The site on this DUF1353 domain-containing protein from Campylobacter poses a problem of nonpolar fit. Its helices and adjoining loops present mostly aliphatic and aromatic side chains, which a nanobody must cover while satisfying the few polar groups among them. All structures and effects on binding described here are computed estimates, plausible but not measured.

Target: MSLNVTPLCENRYELTRDFEILGITIPKGYKTNGANIPRIFYIFYPPFIPKYLKAIVLHDYLCDLSDQTIPNDKFKSKSEGFKFADLKLKEALRECGAGAFTQNLFYICVRIYHKLKYGGEK

Starting nanobody, numbered sequentially along the chain: ELQLVESGGGLVQAGGSLTVSCAASGFISDIDIMGWSRQAPGKERELVAYIVSDSITDYEDTVKGRFTISRDNAKNTLYLQMNSLKPEDTAMYYCARGRLLDLYGVYWGQGTQVTVSG

This is the structural model for those sequences.
Amino acid sequence: MSLNVTPLCENRYELTRDFEILGITIPKGYKTNGANIPRIFYIFYPPFIPKYLKAIVLHDYLCDLSDQTIPNDKFKSKSEGFKFADLKLKEALRECGAGAFTQNLFYICVRIYHKLKYGGEK
Amino acid sequence: ELQLVESGGGLVQAGGSLTVSCAASGFISDIDIMGWSRQAPGKERELVAYIVSDSITDYEDTVKGRFTISRDNAKNTLYLQMNSLKPEDTAMYYCARGRLLDLYGVYWGQGTQVTVSG
Repeated sequence: MSLNVTPLCENRYELTRDFEILGITIPKGYKTNGANIPRIFYIFYPPFIPKYLKAIVLHDYLCDLSDQTIPNDKFKSKSEGFKFADLKLKEALRECGAGAFTQNLFYICVRIYHKLKYGGEK
Repeated sequence: ELQLVESGGGLVQAGGSLTVSCAASGFISDIDIMGWSRQAPGKERELVAYIVSDSITDYEDTVKGRFTISRDNAKNTLYLQMNSLKPEDTAMYYCARGRLLDLYGVYWGQGTQVTVSG
């Protein structure tokens, strides 16, 4: 399914229709700013890598949900929610054609980031 | 302020070995991600290796088994040991450092040229 977005400003986008990836529907109007992908994404890659944008949008969405809605009937803690989001990032990168090297880099970066930023929440 | 200076590039014959180095002027913590990227003429810059702490490393498939990334925290220096070099390894090699909690903590060096002939 194609991702349809409009730029809002630097590194910010809004979905212009519903977008489904890995069985998860991200609703039209969702605004993503890449805040849940640390600047590590840009250390080794140019900004705005279109190939992986679908995975970044999914991760941003799941991180936002995990920050807002825990505990719920899916997760006992924010740590569980962020771990789910981080694993889905890895899976979505593979769907976008990323090899294991790229998948593992992004995964380890976001896992460490979430542990450092939210490291008391289990 | 962190600065990164690469060195050790040069001309080497195919099948040969070369080590490039990256000296950092500031503190490098054990949670920082250090890496080497390369850019061949007319190509996009590509990450070839990264290291987190002294022990968590990974390599792009085209260099796996031939390149070894390491760092010496006492010297504040990152290394890339390149063995069994091929002409397609010819590129400008850039050191990079990312601080995961610092929104502005992405740093690049100026690069060091590696040219593989033969």

Each variant is compared with the baseline, the best design so far.

## Variant 1: I33V and V52L

The predicted verdict on I33V with V52L is steady binding. Binder residue 33 trades target F44 and C109 for I40, while the longer L52 settles against target I112, which valine only grazes. The changes may offset each other, and neither is kept.

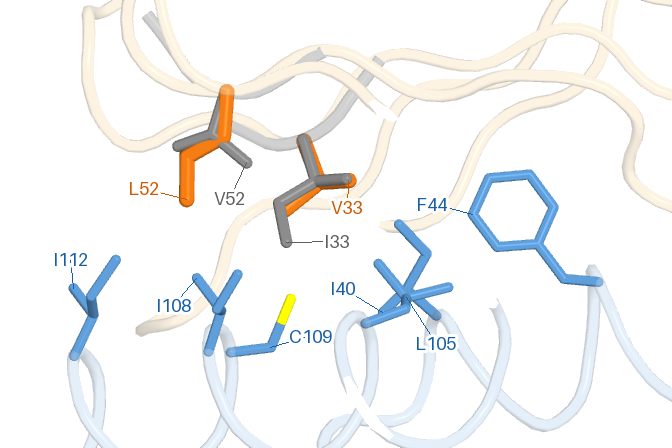
I33V and V52L near target I40, F44, C109 and I112, with old side chains gray, new ones orange and target residues blue. Each close-up shows one of several predicted models, with close polar atoms joined by dashes; the discussion ignores those that don't recur across predictions.

## Variant 2: D58V

Adding D58V to the binder should make binding far weaker. Binder D58 lies against target F101, a seemingly suitable neighbour for valine, yet the variant cannot be placed reliably on the target. The contacts offer no explanation.

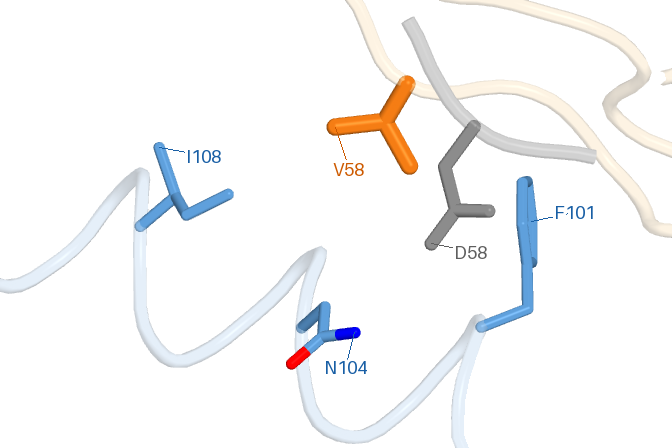
D58V near target F101, N104 and I108.

## Variant 3: G98A

G98A seems to leave predicted affinity intact. Binder G98 only brushes target I43, whereas the added methyl group meets I40 and F44. This extra packing brings no evident benefit, so glycine stays.

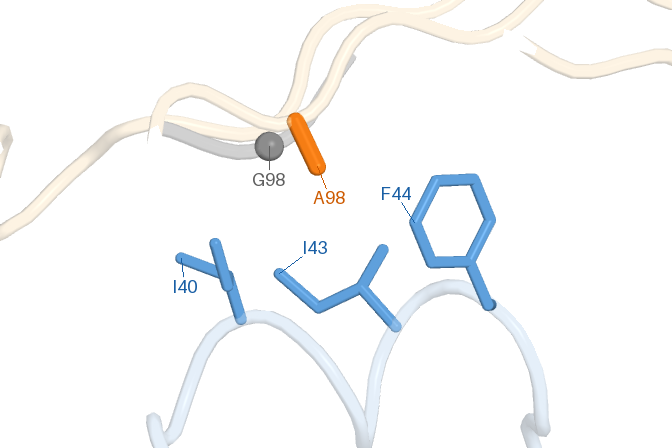
G98A near target I40, I43 and F44.

## Variant 4: M34W and G98Y

For M34W with G98Y, the computed verdict is worse binding. Binder M34 has no consistent target contact and G98 very little, and their replacement leaves no dependable pose. Either aromatic ring might crowd its surroundings.

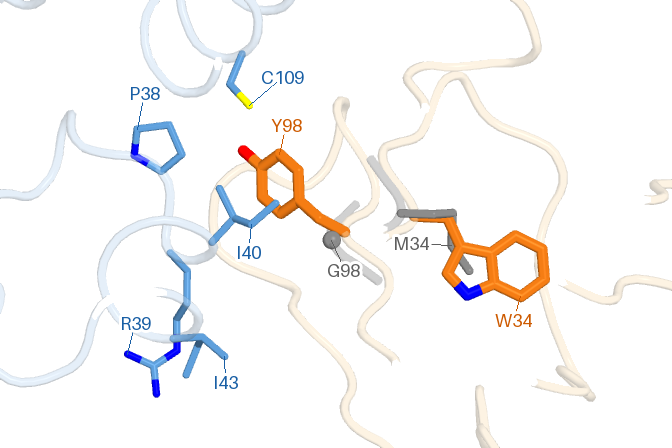
M34W and G98Y with target P38, R39, I40, I43 and C109.

## Variant 5: D58F

D58F is expected to make binding far weaker. Phenylalanine could in principle stack on target F101, the aspartate's partner, but no credible complex emerges. Together with D58V, this suggests that the position needs aspartate's polarity or shape.

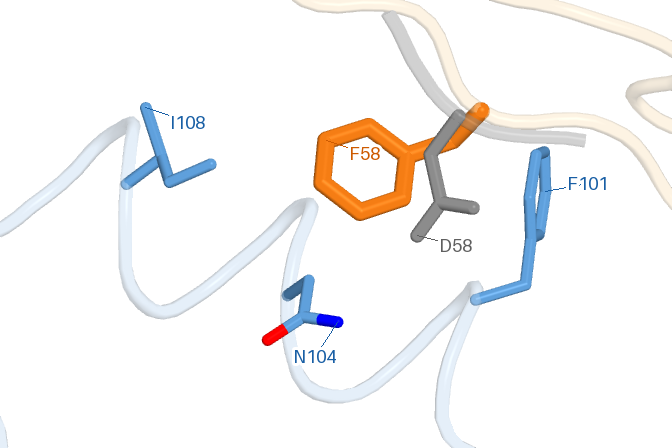
D58F near target F101, N104 and I108.

## Variant 6: Y59T and L101D

Y59T with L101D seems to enhance predicted affinity, and both enter the baseline. Binder residue 59 skims target F101 before and after, while D101 largely gives up leucine's packing on target Y113 and L116. Elsewhere, binder Y50, L103 and Y104 gain contacts with target I108, P38 and R39, respectively. CDR3 may sit better, though neither change can be credited alone.

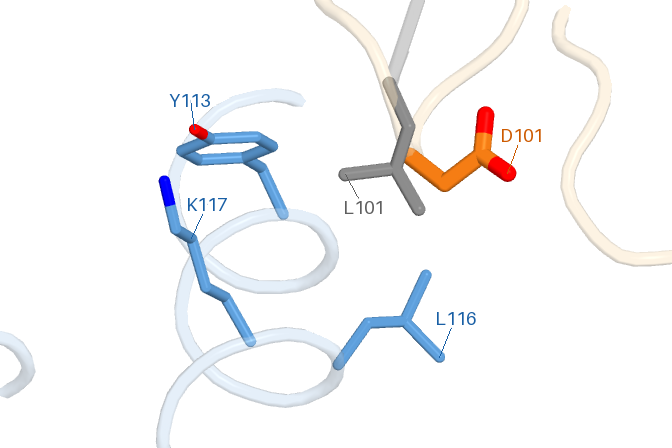
L101D near target Y113, L116 and K117.

## Variant 7: I33V

The modelled verdict on I33V alone is improved binding, and it is carried forward. In this baseline binder I33 rests on target I40; valine keeps that contact and adds C109. Binder V52 and I56 gain target I108 as Y50 releases it, and binder L103 reaches target N36. The smaller side chain may allow closer seating, an effect perhaps masked in variant 1 by V52L or the earlier background.

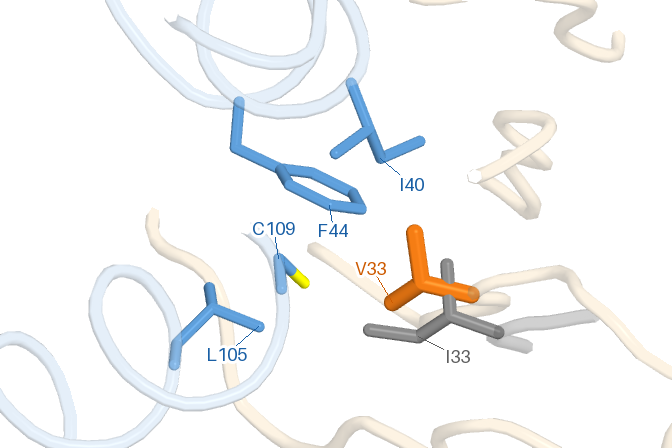
I33V near target I40, F44, L105 and C109.

## Variant 8: V106I

Adding V106I should tighten predicted binding, and it joins the baseline. Binder residue 106 stays against target R39 and exchanges I43 for I40. Binder Y104 gains a hydrogen bond to target R39, while binder A96 leaves target F44. One more carbon plausibly helps align CDR3 with the arginine.

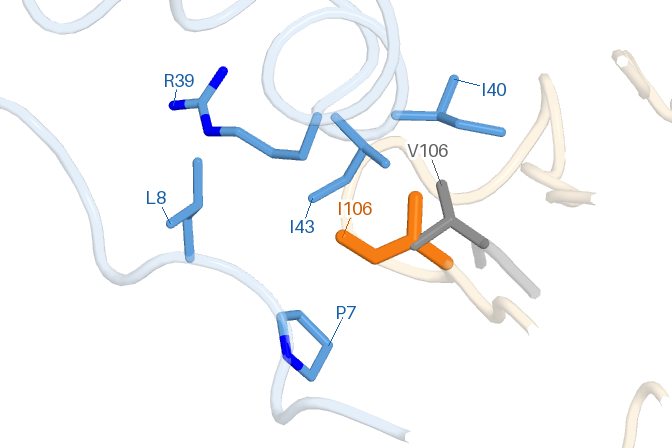
V106I near target R39, I40 and I43.

## Variant 9: G98L and I106L

G98L with I106L seems to diminish computed affinity sharply. Both leucines meet target I40 and F44, but residue 106 leaves target R39 and the nanobody shifts. Binder V33 loses target C109, and binder V52 and I56 lose target I108. Local packing apparently comes at the expense of the other loops.

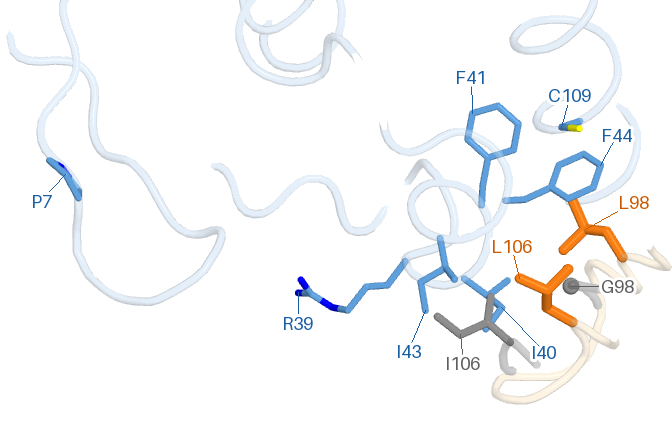
G98L and I106L near target R39, I40, I43 and F44.

## Variant 10: A96G and Y104M

For A96G with Y104M, the predicted verdict is much worse binding. Glycine lacks the methyl group that touches target I40, and methionine cannot reproduce tyrosine's hydrogen bond to target R39. Binder L103 also loses its backbone bond to R39 and its packing on target N36 and I37. Either change could be responsible.

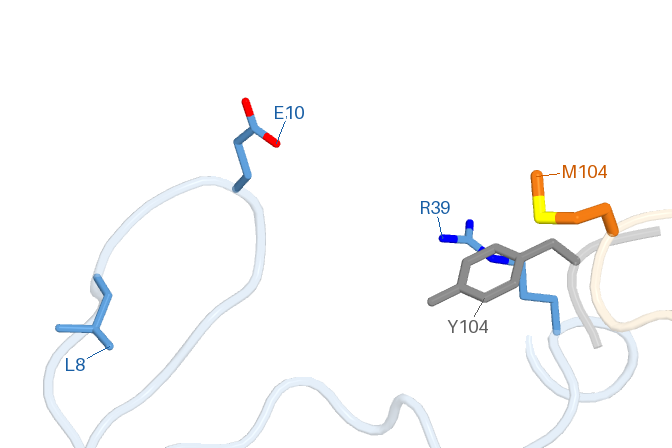
Y104M near target L8, E10 and R39.

## Variant 11: T59Y and L103P

Adding T59Y and L103P is expected to weaken binding greatly. Binder residue 59 remains marginal to target F101. Binder L103 spans target N36, I37, P38 and Y113 and forms a backbone hydrogen bond with R39, whereas proline merely leans on R39. Lacking both an amide hydrogen and leucine's reach, proline is the likelier cause, though it is not tested alone.

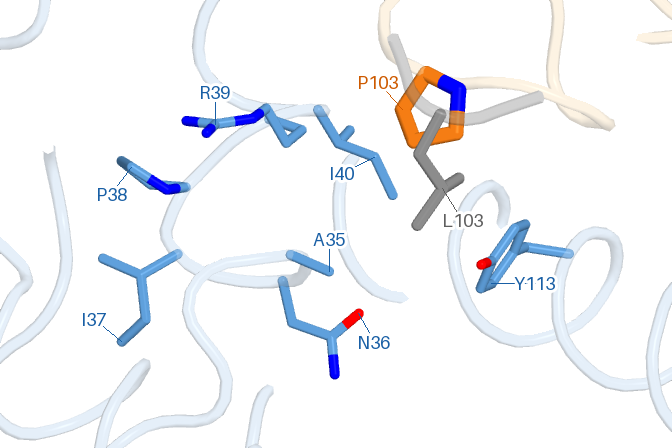
L103P near target N36, I37, P38, R39 and Y113.

## Variant 12: S53W

S53W appears to leave modelled affinity intact and is not kept. Serine and tryptophan alike only graze target I112, suggesting that this binder position has open space beside it.

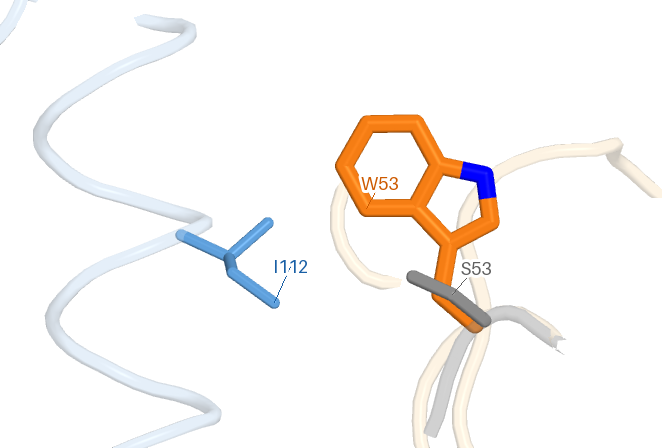
S53W near target I112.

## Variant 13: A96S and I106V

The computed verdict on A96S with I106V is much worse binding. Both binder positions leave target I40, serine for F44 and valine for I43, and binder Y104 loses its hydrogen bond to target R39. Reversing variant 8 probably contributes, and serine's hydroxyl may be ill suited to this nonpolar patch.

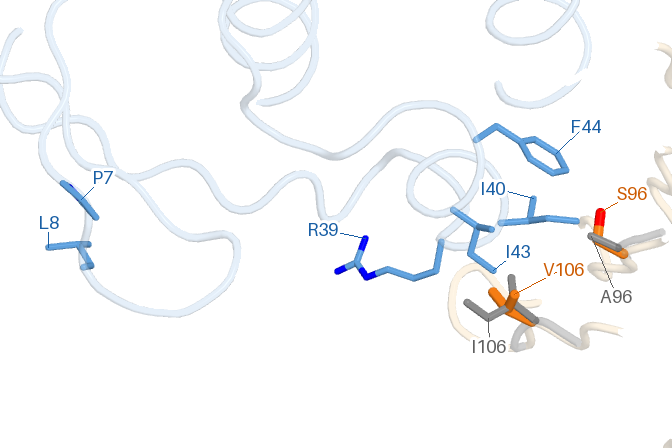
A96S and I106V near target R39, I40, I43 and F44.

## Variant 14: L100W

L100W should make predicted binding far weaker. Binder L100 fits against target C109 and I112, and tryptophan additionally reaches P38, I40, Y113 and L116. The nanobody moves, however, parting binder V33, L47 and I56 from target C109, Y45 and I108, respectively. The large ring seems to act as a wedge.

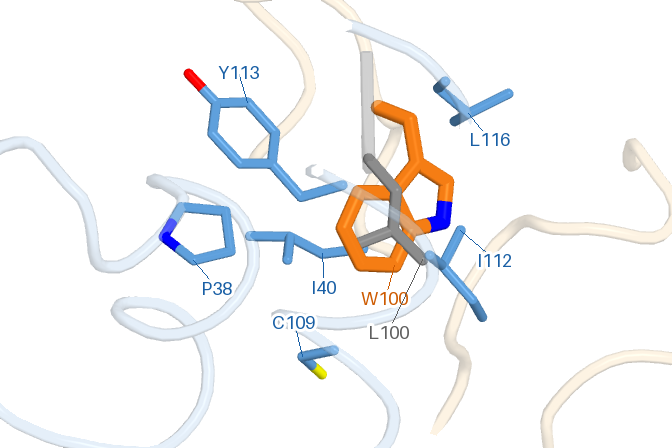
L100W near target P38, I40, C109, I112, Y113 and L116.

## Variant 15: A96L and L100M

A96L with L100M seems to reduce predicted affinity greatly. Methionine retains target C109 and I112, while binder residue 96 switches from target I40 to F44. Binder V33, L47 and I56 lose the same partners as in variant 14. Bulk at 96, altered shape at 100, or both may disturb the fit.

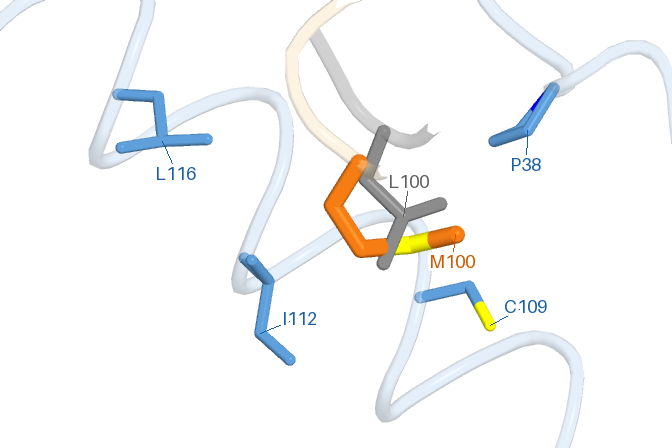
L100M near target P38, C109, I112 and L116.

## Variant 16: S53A

For S53A, the modelled verdict is steady binding, and the baseline stands. Alanine, like serine, scarcely reaches target I112, so the hydroxyl appears dispensable.

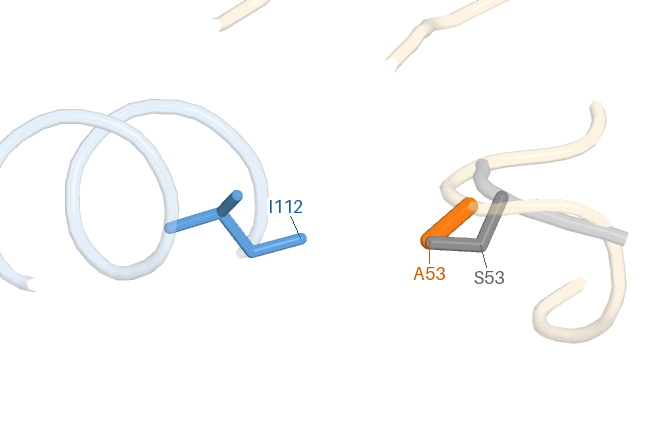
S53A near target I112.

## Variant 17: L100I

Adding L100I is expected to make binding far weaker. Isoleucine keeps target C109 and I112 and adds Y113, but binder L103 loses target I37, Y113 and its backbone bond to R39. Branching nearer the backbone may distort CDR3, even with side-chain volume unchanged.

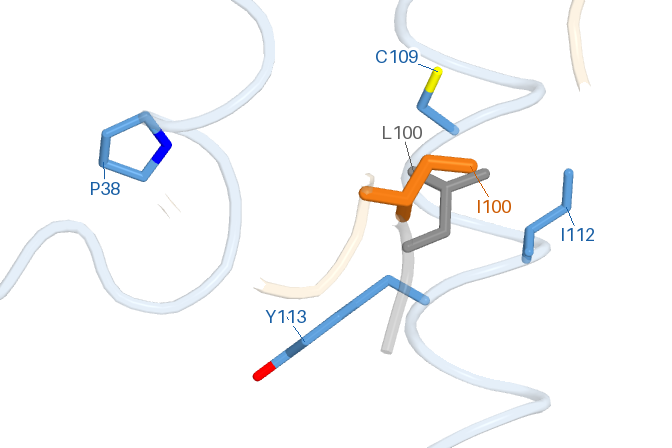
L100I near target P38, C109, I112 and Y113.

## Variant 18: D58F

On the present baseline, D58F again seems to diminish computed affinity severely. Binder D58 still contacts target F101, and its replacement again leaves the pose uncertain. The intervening changes do not relax the apparent preference for aspartate.

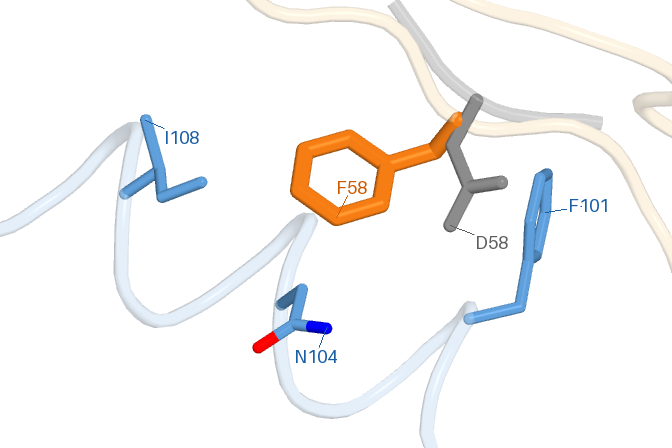
D58F near target F101, N104 and I108.

## Variant 19: V33E

The predicted verdict on V33E is much worse binding. Binder residue 33 moves from target C109 to I40, probably placing a charge in nonpolar surroundings. Binder L103 also loses target I37, and binder Y104 its hydrogen bond to target R39.

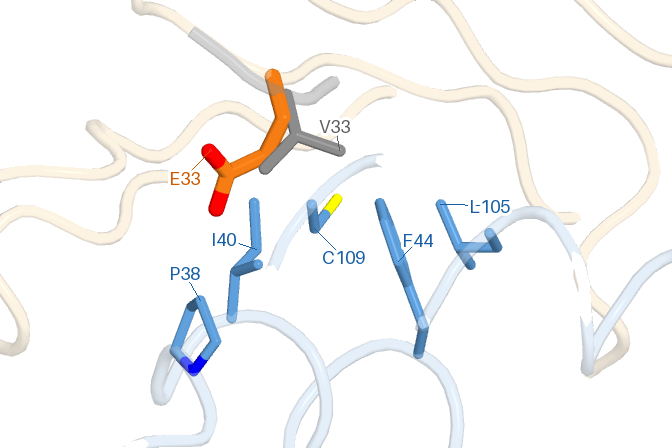
V33E near target I40, F44, L105 and C109.

## What the site asks of a binder

The best design is variant 8, which carries I33V, Y59T, L101D and V106I. It is predicted to bind far better than the start, through a confidently modelled interface.

Final nanobody: ELQLVESGGGLVQAGGSLTVSCAASGFISDIDVMGWSRQAPGKERELVAYIVSDSITDTEDTVKGRFTISRDNAKNTLYLQMNSLKPEDTAMYYCARGRLDDLYGIYWGQGTQVTVSG

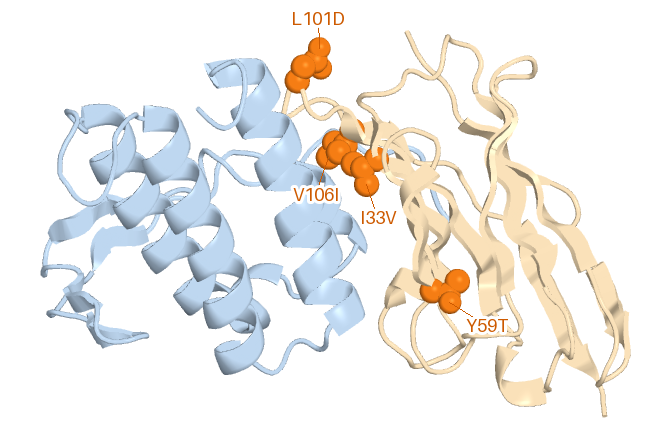
The final complex, with the target pale blue, the binder pale orange and the changed side chains as orange spheres.

The predictions favor closely sized nonpolar side chains against the target's helices: binder V33 on target C109, binder L100 on target C109 and I112, and binder A96 and I106 on target I40. Around target R39 they favor polar recognition as well, through the backbone of binder L103, whose side chain covers the adjoining loop, and a hydrogen bond from binder Y104. Binder L47, Y50, D58 and E60 surround target F101, with aspartate preferred at 58 over either hydrophobic replacement.

Binder position 53 is permissive, and 101 need not be hydrophobic. The models argue against a negative charge at 33, a larger or differently branched residue at 100 and, from paired changes only, bulk at 96 or 98 and proline at 103. Added contacts are not expected to help when they unseat the rest of the interface.